The target was the ClpA/ClpB-like protein of Actinocrispum wychmicini.

Target sequence: MPSGPDQSLPLLVKAAQTEAQALGAKAIEAEHLLLAIAAQPDSPVGQTLHRFGLLHDRLIDLIGGERARSLAFIGIDPASVGLPSTPKKTRGRLPLATSSKQALARVVENSNRRRDKLNVAELLRAIVGTDAGTVARLLAMANVDRADLINHLEGREL

Starting minibinder sequence: SEEEKAEAPLPGKVREAYKARRLFRKAKENPTVENFMKFLKYLREHFGFDPFDIYKALGKIFAKYPELGKKVYKEIEKYVAQ

Predicted complex (target, then binder):
Amino acid sequence: MPSGPDQSLPLLVKAAQTEAQALGAKAIEAEHLLLAIAAQPDSPVGQTLHRFGLLHDRLIDLIGGERARSLAFIGIDPASVGLPSTPKKTRGRLPLATSSKQALARVVENSNRRRDKLNVAELLRAIVGTDAGTVARLLAMANVDRADLINHLEGREL
Amino acid sequence: SEEEKAEAPLPGKVREAYKARRLFRKAKENPTVENFMKFLKYLREHFGFDPFDIYKALGKIFAKYPELGKKVYKEIEKYVAQ
Repeated sequence: MPSGPDQSLPLLVKAAQTEAQALGAKAIEAEHLLLAIAAQPDSPVGQTLHRFGLLHDRLIDLIGGERARSLAFIGIDPASVGLPSTPKKTRGRLPLATSSKQALARVVENSNRRRDKLNVAELLRAIVGTDAGTVARLLAMANVDRADLINHLEGREL
Repeated sequence: SEEEKAEAPLPGKVREAYKARRLFRKAKENPTVENFMKFLKYLREHFGFDPFDIYKALGKIFAKYPELGKKVYKEIEKYVAQ
């Protein structure tokens, strides 16, 4: 039997590292945490993402689309930016990026206020609770109302 | 396609996207190692784009300036290594 609550944050961060590595990233960003949650469709939090249409493969497509739109706006043809022509510098551990550090810090702060255990639902709330950064752009592209998603997460906890 | 509708940047990084576009324009107008490195560093720092991927996408420009392209590649290697 699993020894903890619904999901373990340390295990989720390890899964997010795998997601980041698969995308060729150099650090674990908040979108990789989001991908890791979506990769567990049977979990309560993964089911919430799926209810809002945020399946893992759709999130991969949204990340690619966000990248392509950003490149096009800057003036770089997205089709010209392919797979890296050089090997990845690391295959091992990836550092947490600022977006992930900030999300995890918010989990700790919210946990202290609510006297709740650290959990994946608090992490998802922290990730989607900002209007800046890559995840906010992914939600906008997907036409997901952040407030509706947050309300659904809070309802599940109560 | 939606290139015309994509003239506005995605929300959440509007100021950064305009600066990135401006840095790219400057590098194209005055193709120096300094200007391309300023652009590439900015893209990595604010958008997470791998400078080697962007370098590859700039192949048409560096075909016109092959010695510049060689120098920029060396500077990318130094930058990534730090």

All structures and binding outcomes described here were predicted by computation, and none was measured in an assay.

## Candidate 1: Asp53Tyr

Asp53Tyr, in binder helix 3, ranked worse than the starting design, which served as the reference. The aspartate had only grazed target Val81, whereas the tyrosine packed on target Pro84. The new contact evidently did not compensate for replacing a small, charged side chain with an aromatic ring, and the mutation was dropped.

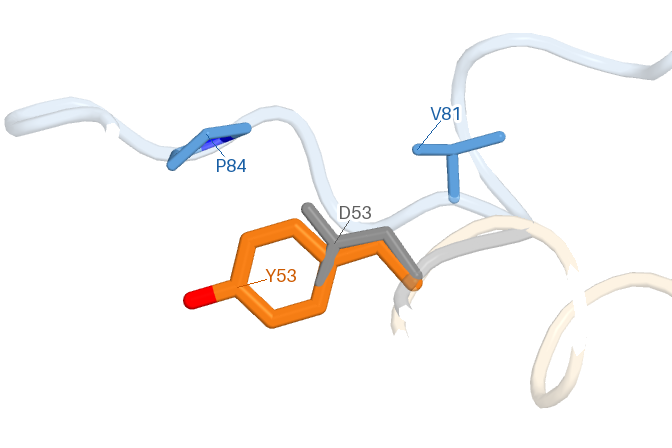
Asp53Tyr near target Val81 and Pro84, with the old side chain gray, the new one orange and target residues blue. Throughout, dashed lines are the polar contacts of just the one model drawn; the description keeps to bonds found in a majority of the models.

## Candidate 2: Pro11Tyr and Arg21Met

Pro11Tyr with Arg21Met ranked far worse, and no reliable binding pose emerged. Pro11, in the loop preceding helix 1, had lightly touched target Arg137. Arg21, within that helix, had packed on target Phe73 and Ile74 and hydrogen-bonded to the Phe73 backbone. Methionine cannot donate that bond, although the loop mutation may also have contributed.

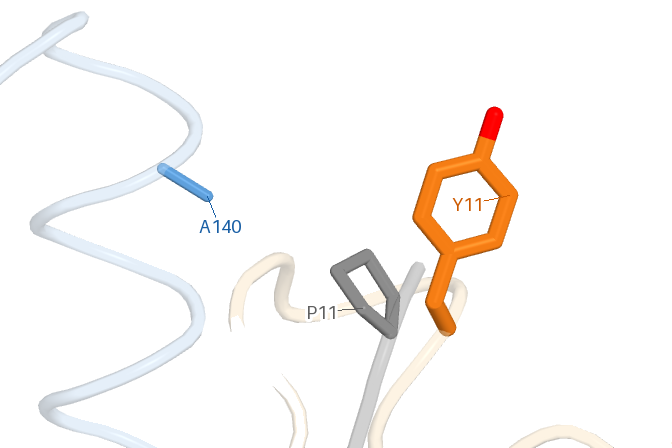
Pro11Tyr superimposed on the reference pose, with target Ala140.

## Candidate 3: Phe49Leu and Val80Asp

Phe49Leu with Val80Asp was predicted to be neutral. Leucine at loop position 49 retained the packing on target Arg67 and Leu71, suggesting that an aromatic ring was dispensable there. Neither residue at binder position 80, in helix 4, made a steady target contact. The pose shifted, exchanging contacts of binder Pro9 and Leu10 for others through Pro11 and Gly12. The reference was retained.

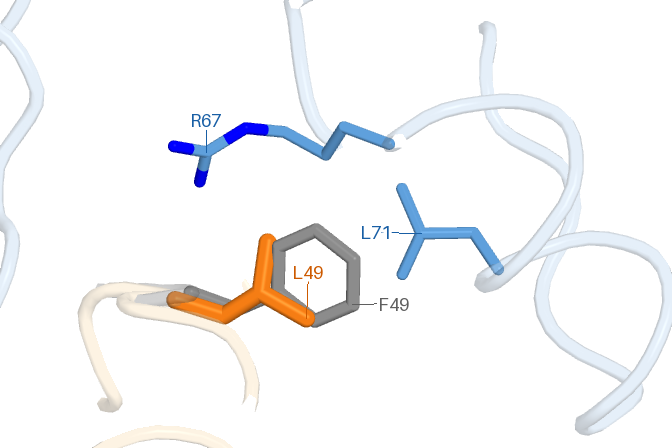
Phe49Leu with target Arg67 and Leu71.

## Candidate 4: Asp53Trp

Asp53Trp weakened the modelled interaction. The indole packed on target Arg67 and Val81, where aspartate had made only marginal contact with Val81. As with tyrosine, added packing brought no benefit, possibly because the negative charge was more useful here than a bulky ring.

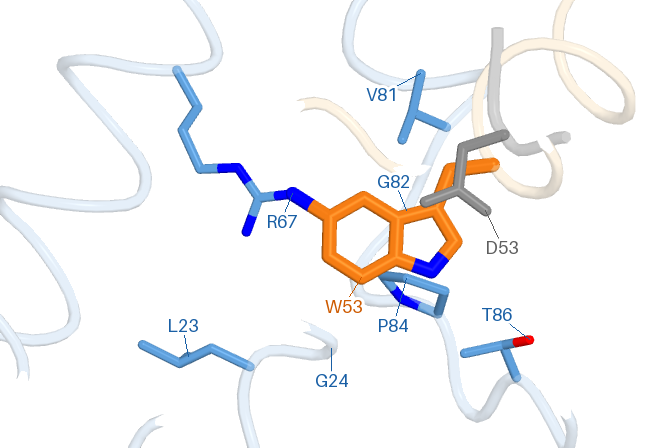
Asp53Trp among target residues including Arg67, Val81 and Pro84.

## Candidate 5: Leu43Gln

Leu43Gln, in helix 2, was predicted to be deleterious. Leucine had brushed target Ile74 and Ile76; glutamine brushed only Ile74, and binder Phe47 lost its packing on that residue. Leu43 may therefore have supported the neighboring hydrophobic contacts, a role poorly suited to a polar amide.

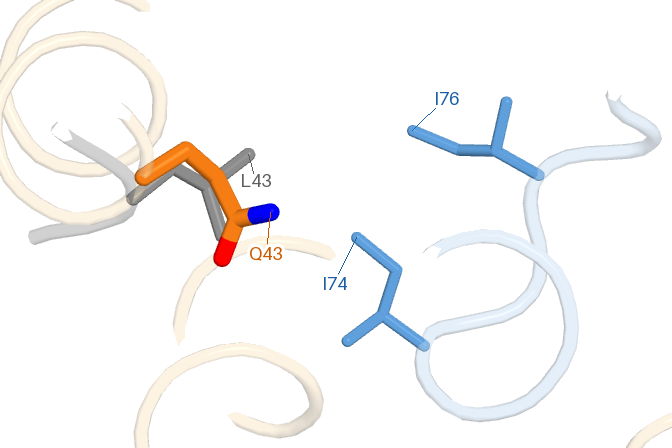
Leu43Gln beside target Ile74 and Ile76.

## Candidate 6: Ala20Lys

Ala20Lys ranked far worse and yielded no dependable pose. The methyl group of Ala20, in helix 1, had rested against target Ile74. A long, charged side chain was probably difficult to accommodate at this close, nonpolar contact.

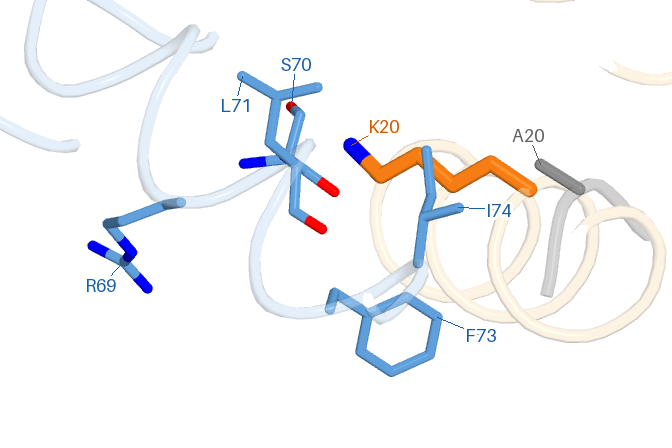
Ala20Lys superimposed on the reference pose, near target Ser70, Phe73 and Ile74.

## Candidate 7: Ala20Tyr

With Ala20Tyr, the modelled interaction became much weaker, and the binder again could not be placed with confidence. Tyrosine is uncharged and can pack on hydrophobic surfaces, yet it was no substitute for alanine against target Ile74. Together with the lysine result, this pointed to limited space at position 20.

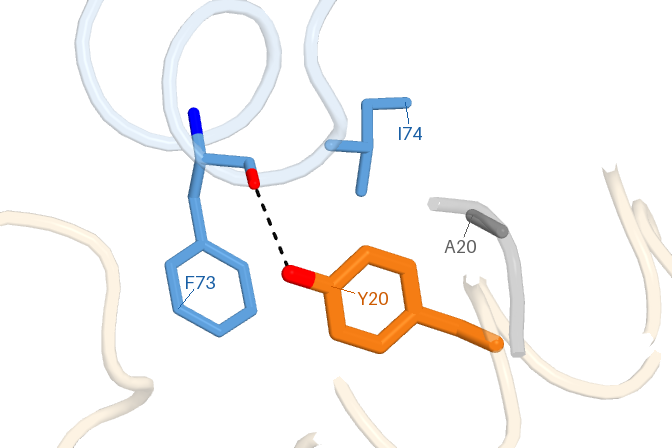
Ala20Tyr with target Phe73 and Ile74.

## Candidate 8: Leu10Ser and Ala20Val

The combination of Leu10Ser and Ala20Val was predicted to be strongly deleterious, leaving the pose undetermined. Loop residue Leu10 had packed on target Glu66, Arg69, Arg137 and Met141, and serine offered much less nonpolar surface. The β-branched valine may also have crowded target Ile74, consistent with the other substitutions of Ala20. The two effects could not be separated.

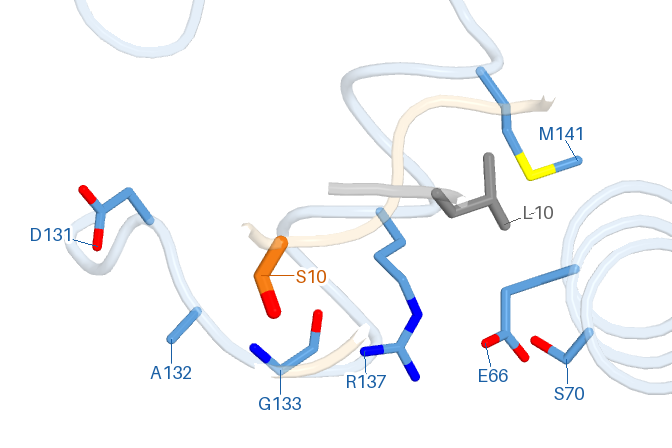
Leu10Ser superimposed on the reference pose, near target Glu66, Arg137 and Met141.

## Candidate 9: Ala17Tyr and Phe47Leu

Ala17Tyr with Phe47Leu ranked worse. In helix 1, Tyr17 extended alanine's packing on target Phe73 to Ser70 and Ile74, and hydrogen-bonded to Ser70. In helix 2, Phe47 had packed on Ser70 and Ile74, but leucine only skimmed Ile74 and Arg137.

The pose shifted, and binder Arg44 gained a salt bridge with target Asp131. However, binder Leu10 left target Arg69 and Arg137, and binder Phe49 left target Arg67. The lost packing apparently outweighed the gains, although neither mutation could be held responsible individually.

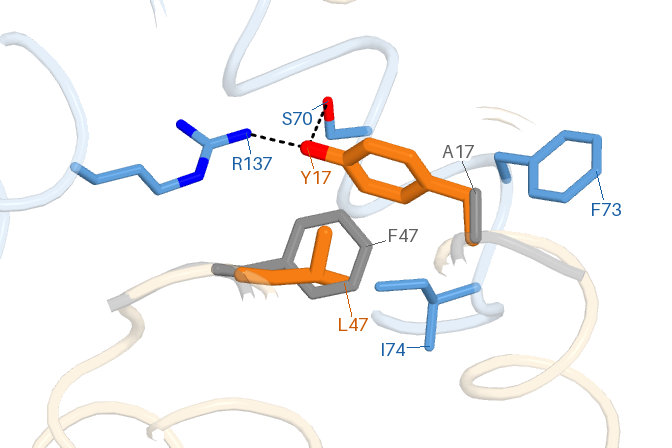
Ala17Tyr and Phe47Leu with target Ser70, Phe73, Ile74 and Arg137.

## Candidate 10: Phe24Thr and Ala57Ser

Phe24Thr together with Ala57Ser weakened the modelled interaction. Phe24, in helix 1, had covered target Ile74, Gly75 and Ile76, which the smaller threonine scarcely reached. Ser57, in helix 3, kept alanine's contact with target Ser80 but lost Val81. Binder Phe39 and Phe47 also lost some packing, while binder Lys28 gained a hydrogen bond to the target Gly75 backbone and Leu43 packed on target Ile74. Reduced hydrophobic coverage was a plausible cause.

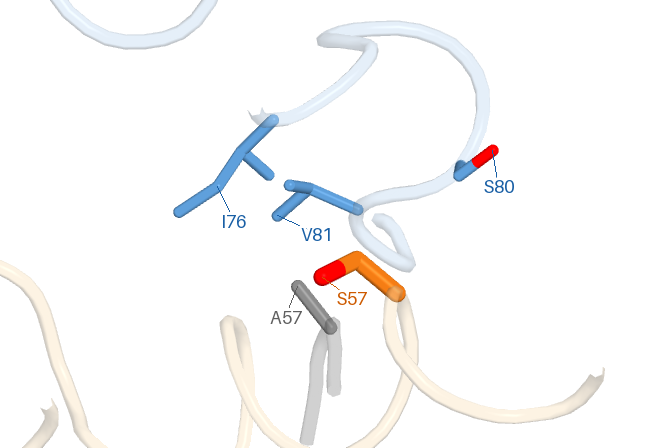
Ala57Ser with target Ile76, Ser80 and Val81.

## Candidate 11: Ala57Asp

On its own, Ala57Asp ranked worse. Alanine had packed on target Ser80 and Val81; aspartate kept Val81 and added a salt bridge with target Arg67 and a backbone-mediated hydrogen bond to Ser80. The pose shifted, bringing binder Leu58 onto target Ile76 but separating Phe47 from target Ser70 and Ile74, and Ile54 from target Ile76. The polar gains seemed to come at the expense of more valuable packing.

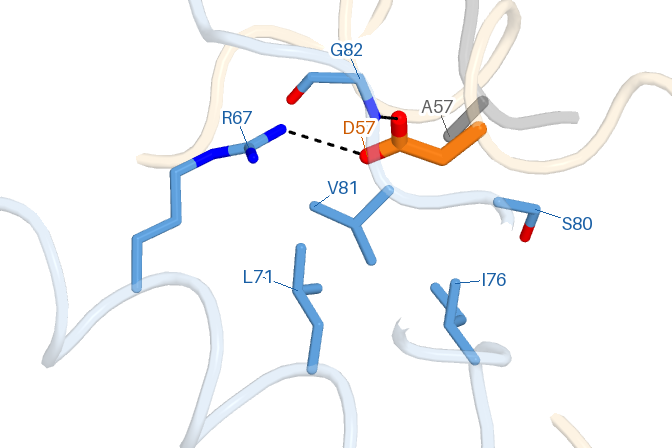
Ala57Asp among target residues including Arg67, Ser80 and Val81.

## Candidate 12: Gly12Ser and Ala57Arg

Gly12Ser with Ala57Arg was predicted to be strongly deleterious and gave no credible pose. Gly12, at the start of helix 1, had been in slight contact with target Gly133 and Arg137. Serine may have restricted the backbone there, or arginine may have been too large for alanine's place against target Ser80 and Val81. The starting design remained the reference.

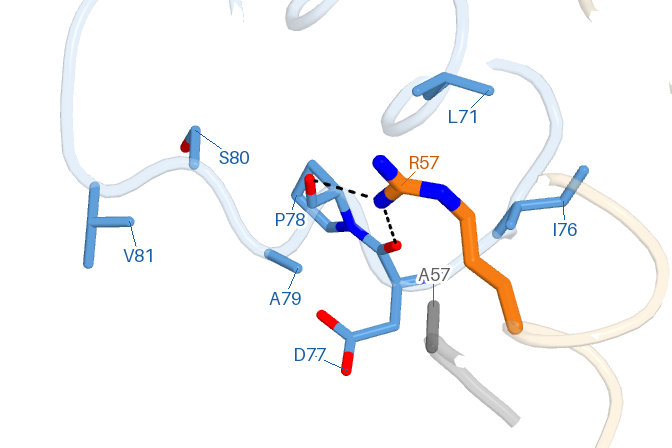
Ala57Arg with target residues including Ile76, Ser80 and Val81.

## Candidate 13: Ala17Pro and Ala81Ser

Ala17Pro with Ala81Ser ranked far better, and this candidate became the reference. Pro17 preserved alanine's packing on target Phe73 and also reached Arg137. Binder position 81, in helix 4, had no steady target contact before or after.

In the shifted pose, binder Val14 packed on target Arg137, while binder Glu16 packed on target Ala132 and hydrogen-bonded to the Gly133 backbone. Contacts of binder Pro9 with target Phe73 and of binder Ala57 with target Val81 were lost. Proline constrains the backbone and may have reshaped the beginning of helix 1 to fit this surface. Its location made it the likelier contributor, but it was not tested alone.

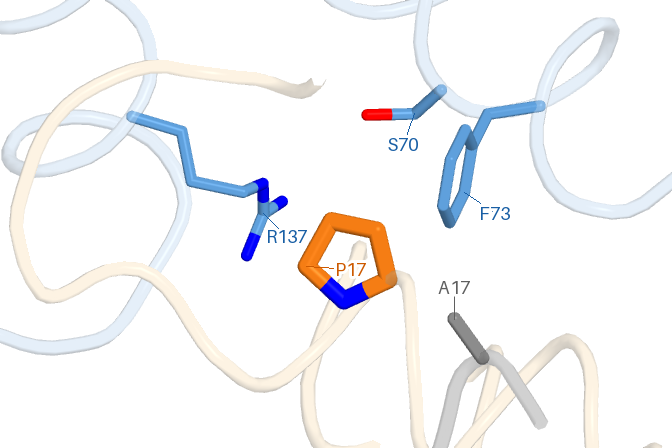
Ala17Pro with target Ser70, Phe73 and Arg137.

## Candidate 14: Leu10Glu

Introduced into the new reference, Leu10Glu was predicted to be deleterious and was not kept. Leucine had packed on target Arg69, whereas glutamate made no steady contact despite its complementary charge. The pose moved, and binder Glu16 exchanged its contacts with target Ala132 and Gly133 and its salt bridge with Arg137 for a salt bridge with Arg69. Binder Val14 and Arg15 gained some packing, but the nonpolar leucine appeared to support the more favorable arrangement.

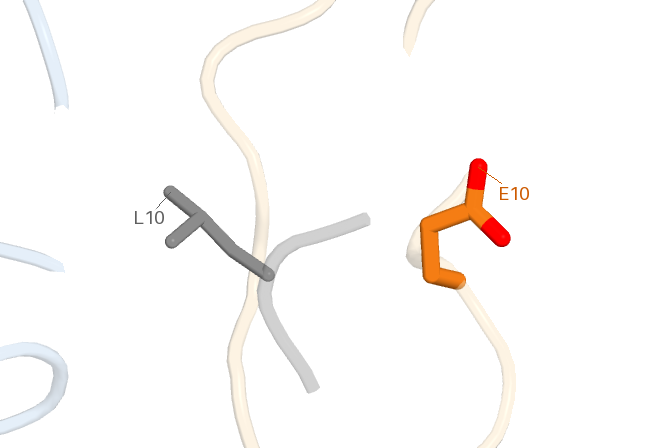
Leu10Glu, with no target residue near enough to be drawn.

## Candidate 15: Lys13His

Lys13His strengthened the modelled interaction and was carried forward into the reference. Lysine, in helix 1, had made only glancing contact with target Asp131. Histidine packed on target Asp131, Ala136 and Arg137, and its backbone hydrogen-bonded to that of Asp131. Binder Pro11 also packed on Asp131 and Gly12 hydrogen-bonded to it through its backbone, although Val14 lost contact with target Arg137. A compact, largely neutral ring probably sat more comfortably beside the arginine than a positive lysine, allowing the binder backbone to approach.

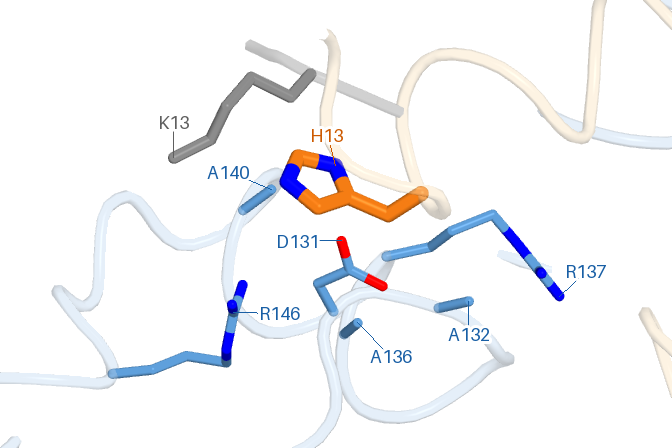
Lys13His among target residues including Asp131, Ala136 and Arg137.

## Candidate 16: Gly12Met and Arg21Ile

Gly12Met with Arg21Ile ranked far worse, and no trustworthy pose was obtained. The Gly12 backbone had hydrogen-bonded to target Asp131, a close approach that a side chain could obstruct. Arg21 had packed on target Phe73 and Ile74, which the shorter, branched isoleucine might reach less well. Both positions had also been changed in earlier pairs that ranked far worse, but neither was mutated alone.

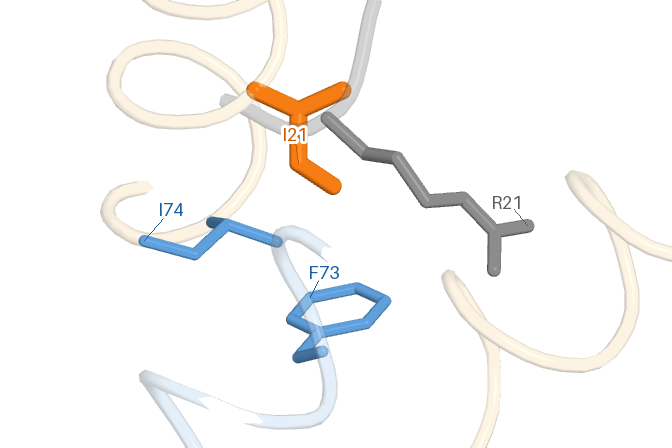
Arg21Ile with target Phe73 and Ile74.

## Candidate 17: Phe47Tyr and Asp50Tyr

Phe47Tyr with Asp50Tyr made the modelled interaction much weaker. Tyr47 kept phenylalanine's packing on target Arg137 and gained a backbone-mediated hydrogen bond to Arg67, but lost Ser70 and Ile74. At loop position 50, tyrosine still packed on target Lys26 but could not form aspartate's salt bridge. The pose shifted, giving binder Leu10 and Val14 new contacts while detaching Pro11 and Gly12 from target Asp131. Either mutation could have caused this rearrangement.

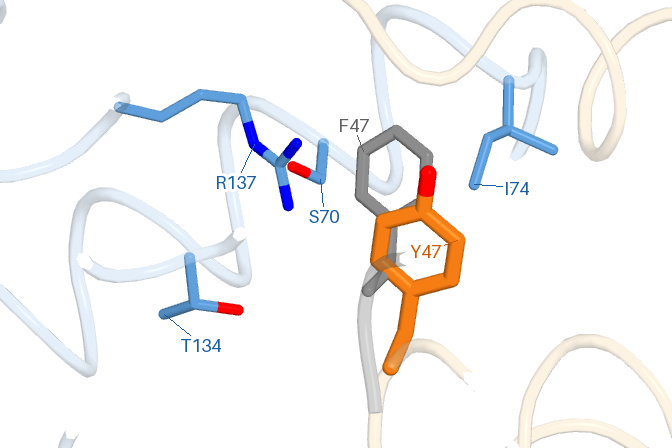
Phe47Tyr with target Ser70, Ile74, Thr134 and Arg137.

## Final design and preferences of the target

Candidate 15, carrying Lys13His, Ala17Pro and Ala81Ser, was the best design overall. It ranked far better than the starting design, and its interface was predicted with confidence.

Final sequence: SEEEKAEAPLPGHVREPYKARRLFRKAKENPTVENFMKFLKYLREHFGFDPFDIYKALGKIFAKYPELGKKVYKEIEKYVSQ

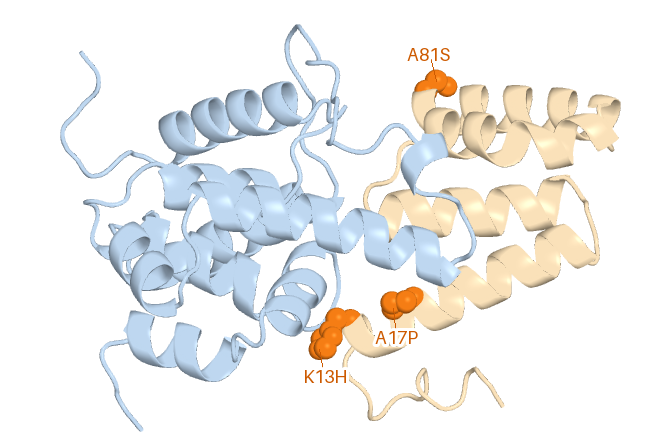
The final complex, with the target pale blue, the binder pale orange and side chains differing from the start as orange spheres.

The predictions favored hydrophobic coverage of target Leu71, Phe73, Ile74 and Ile76, supplied by binder Pro17, Tyr18, Ala20, Phe24, Phe39, Phe47, Phe49, Ile54 and Leu58 and by the side chain of Arg21. Position 20 called for a very small residue, and alanine also fared best at 57. Leucine was preferred at 10 and 43, and appeared acceptable at 49.

Along target Asp131 to Arg137, the models favored a close approach by the start of helix 1, with glycine at binder position 12, histidine at 13, proline at 17 and Glu16 paired with target Arg137. Acidic residues at binder positions 50 and 53 complemented target Lys26.

The predictions argued against bulk at position 20, large aromatics at 53, and polar replacements at 10, 43 and 57. They also disfavored changing Gly12, Arg21, Phe24, Phe47 or Asp50, although that evidence came only from paired mutations. New hydrogen bonds or salt bridges did not improve predicted binding when established hydrophobic packing was lost with them.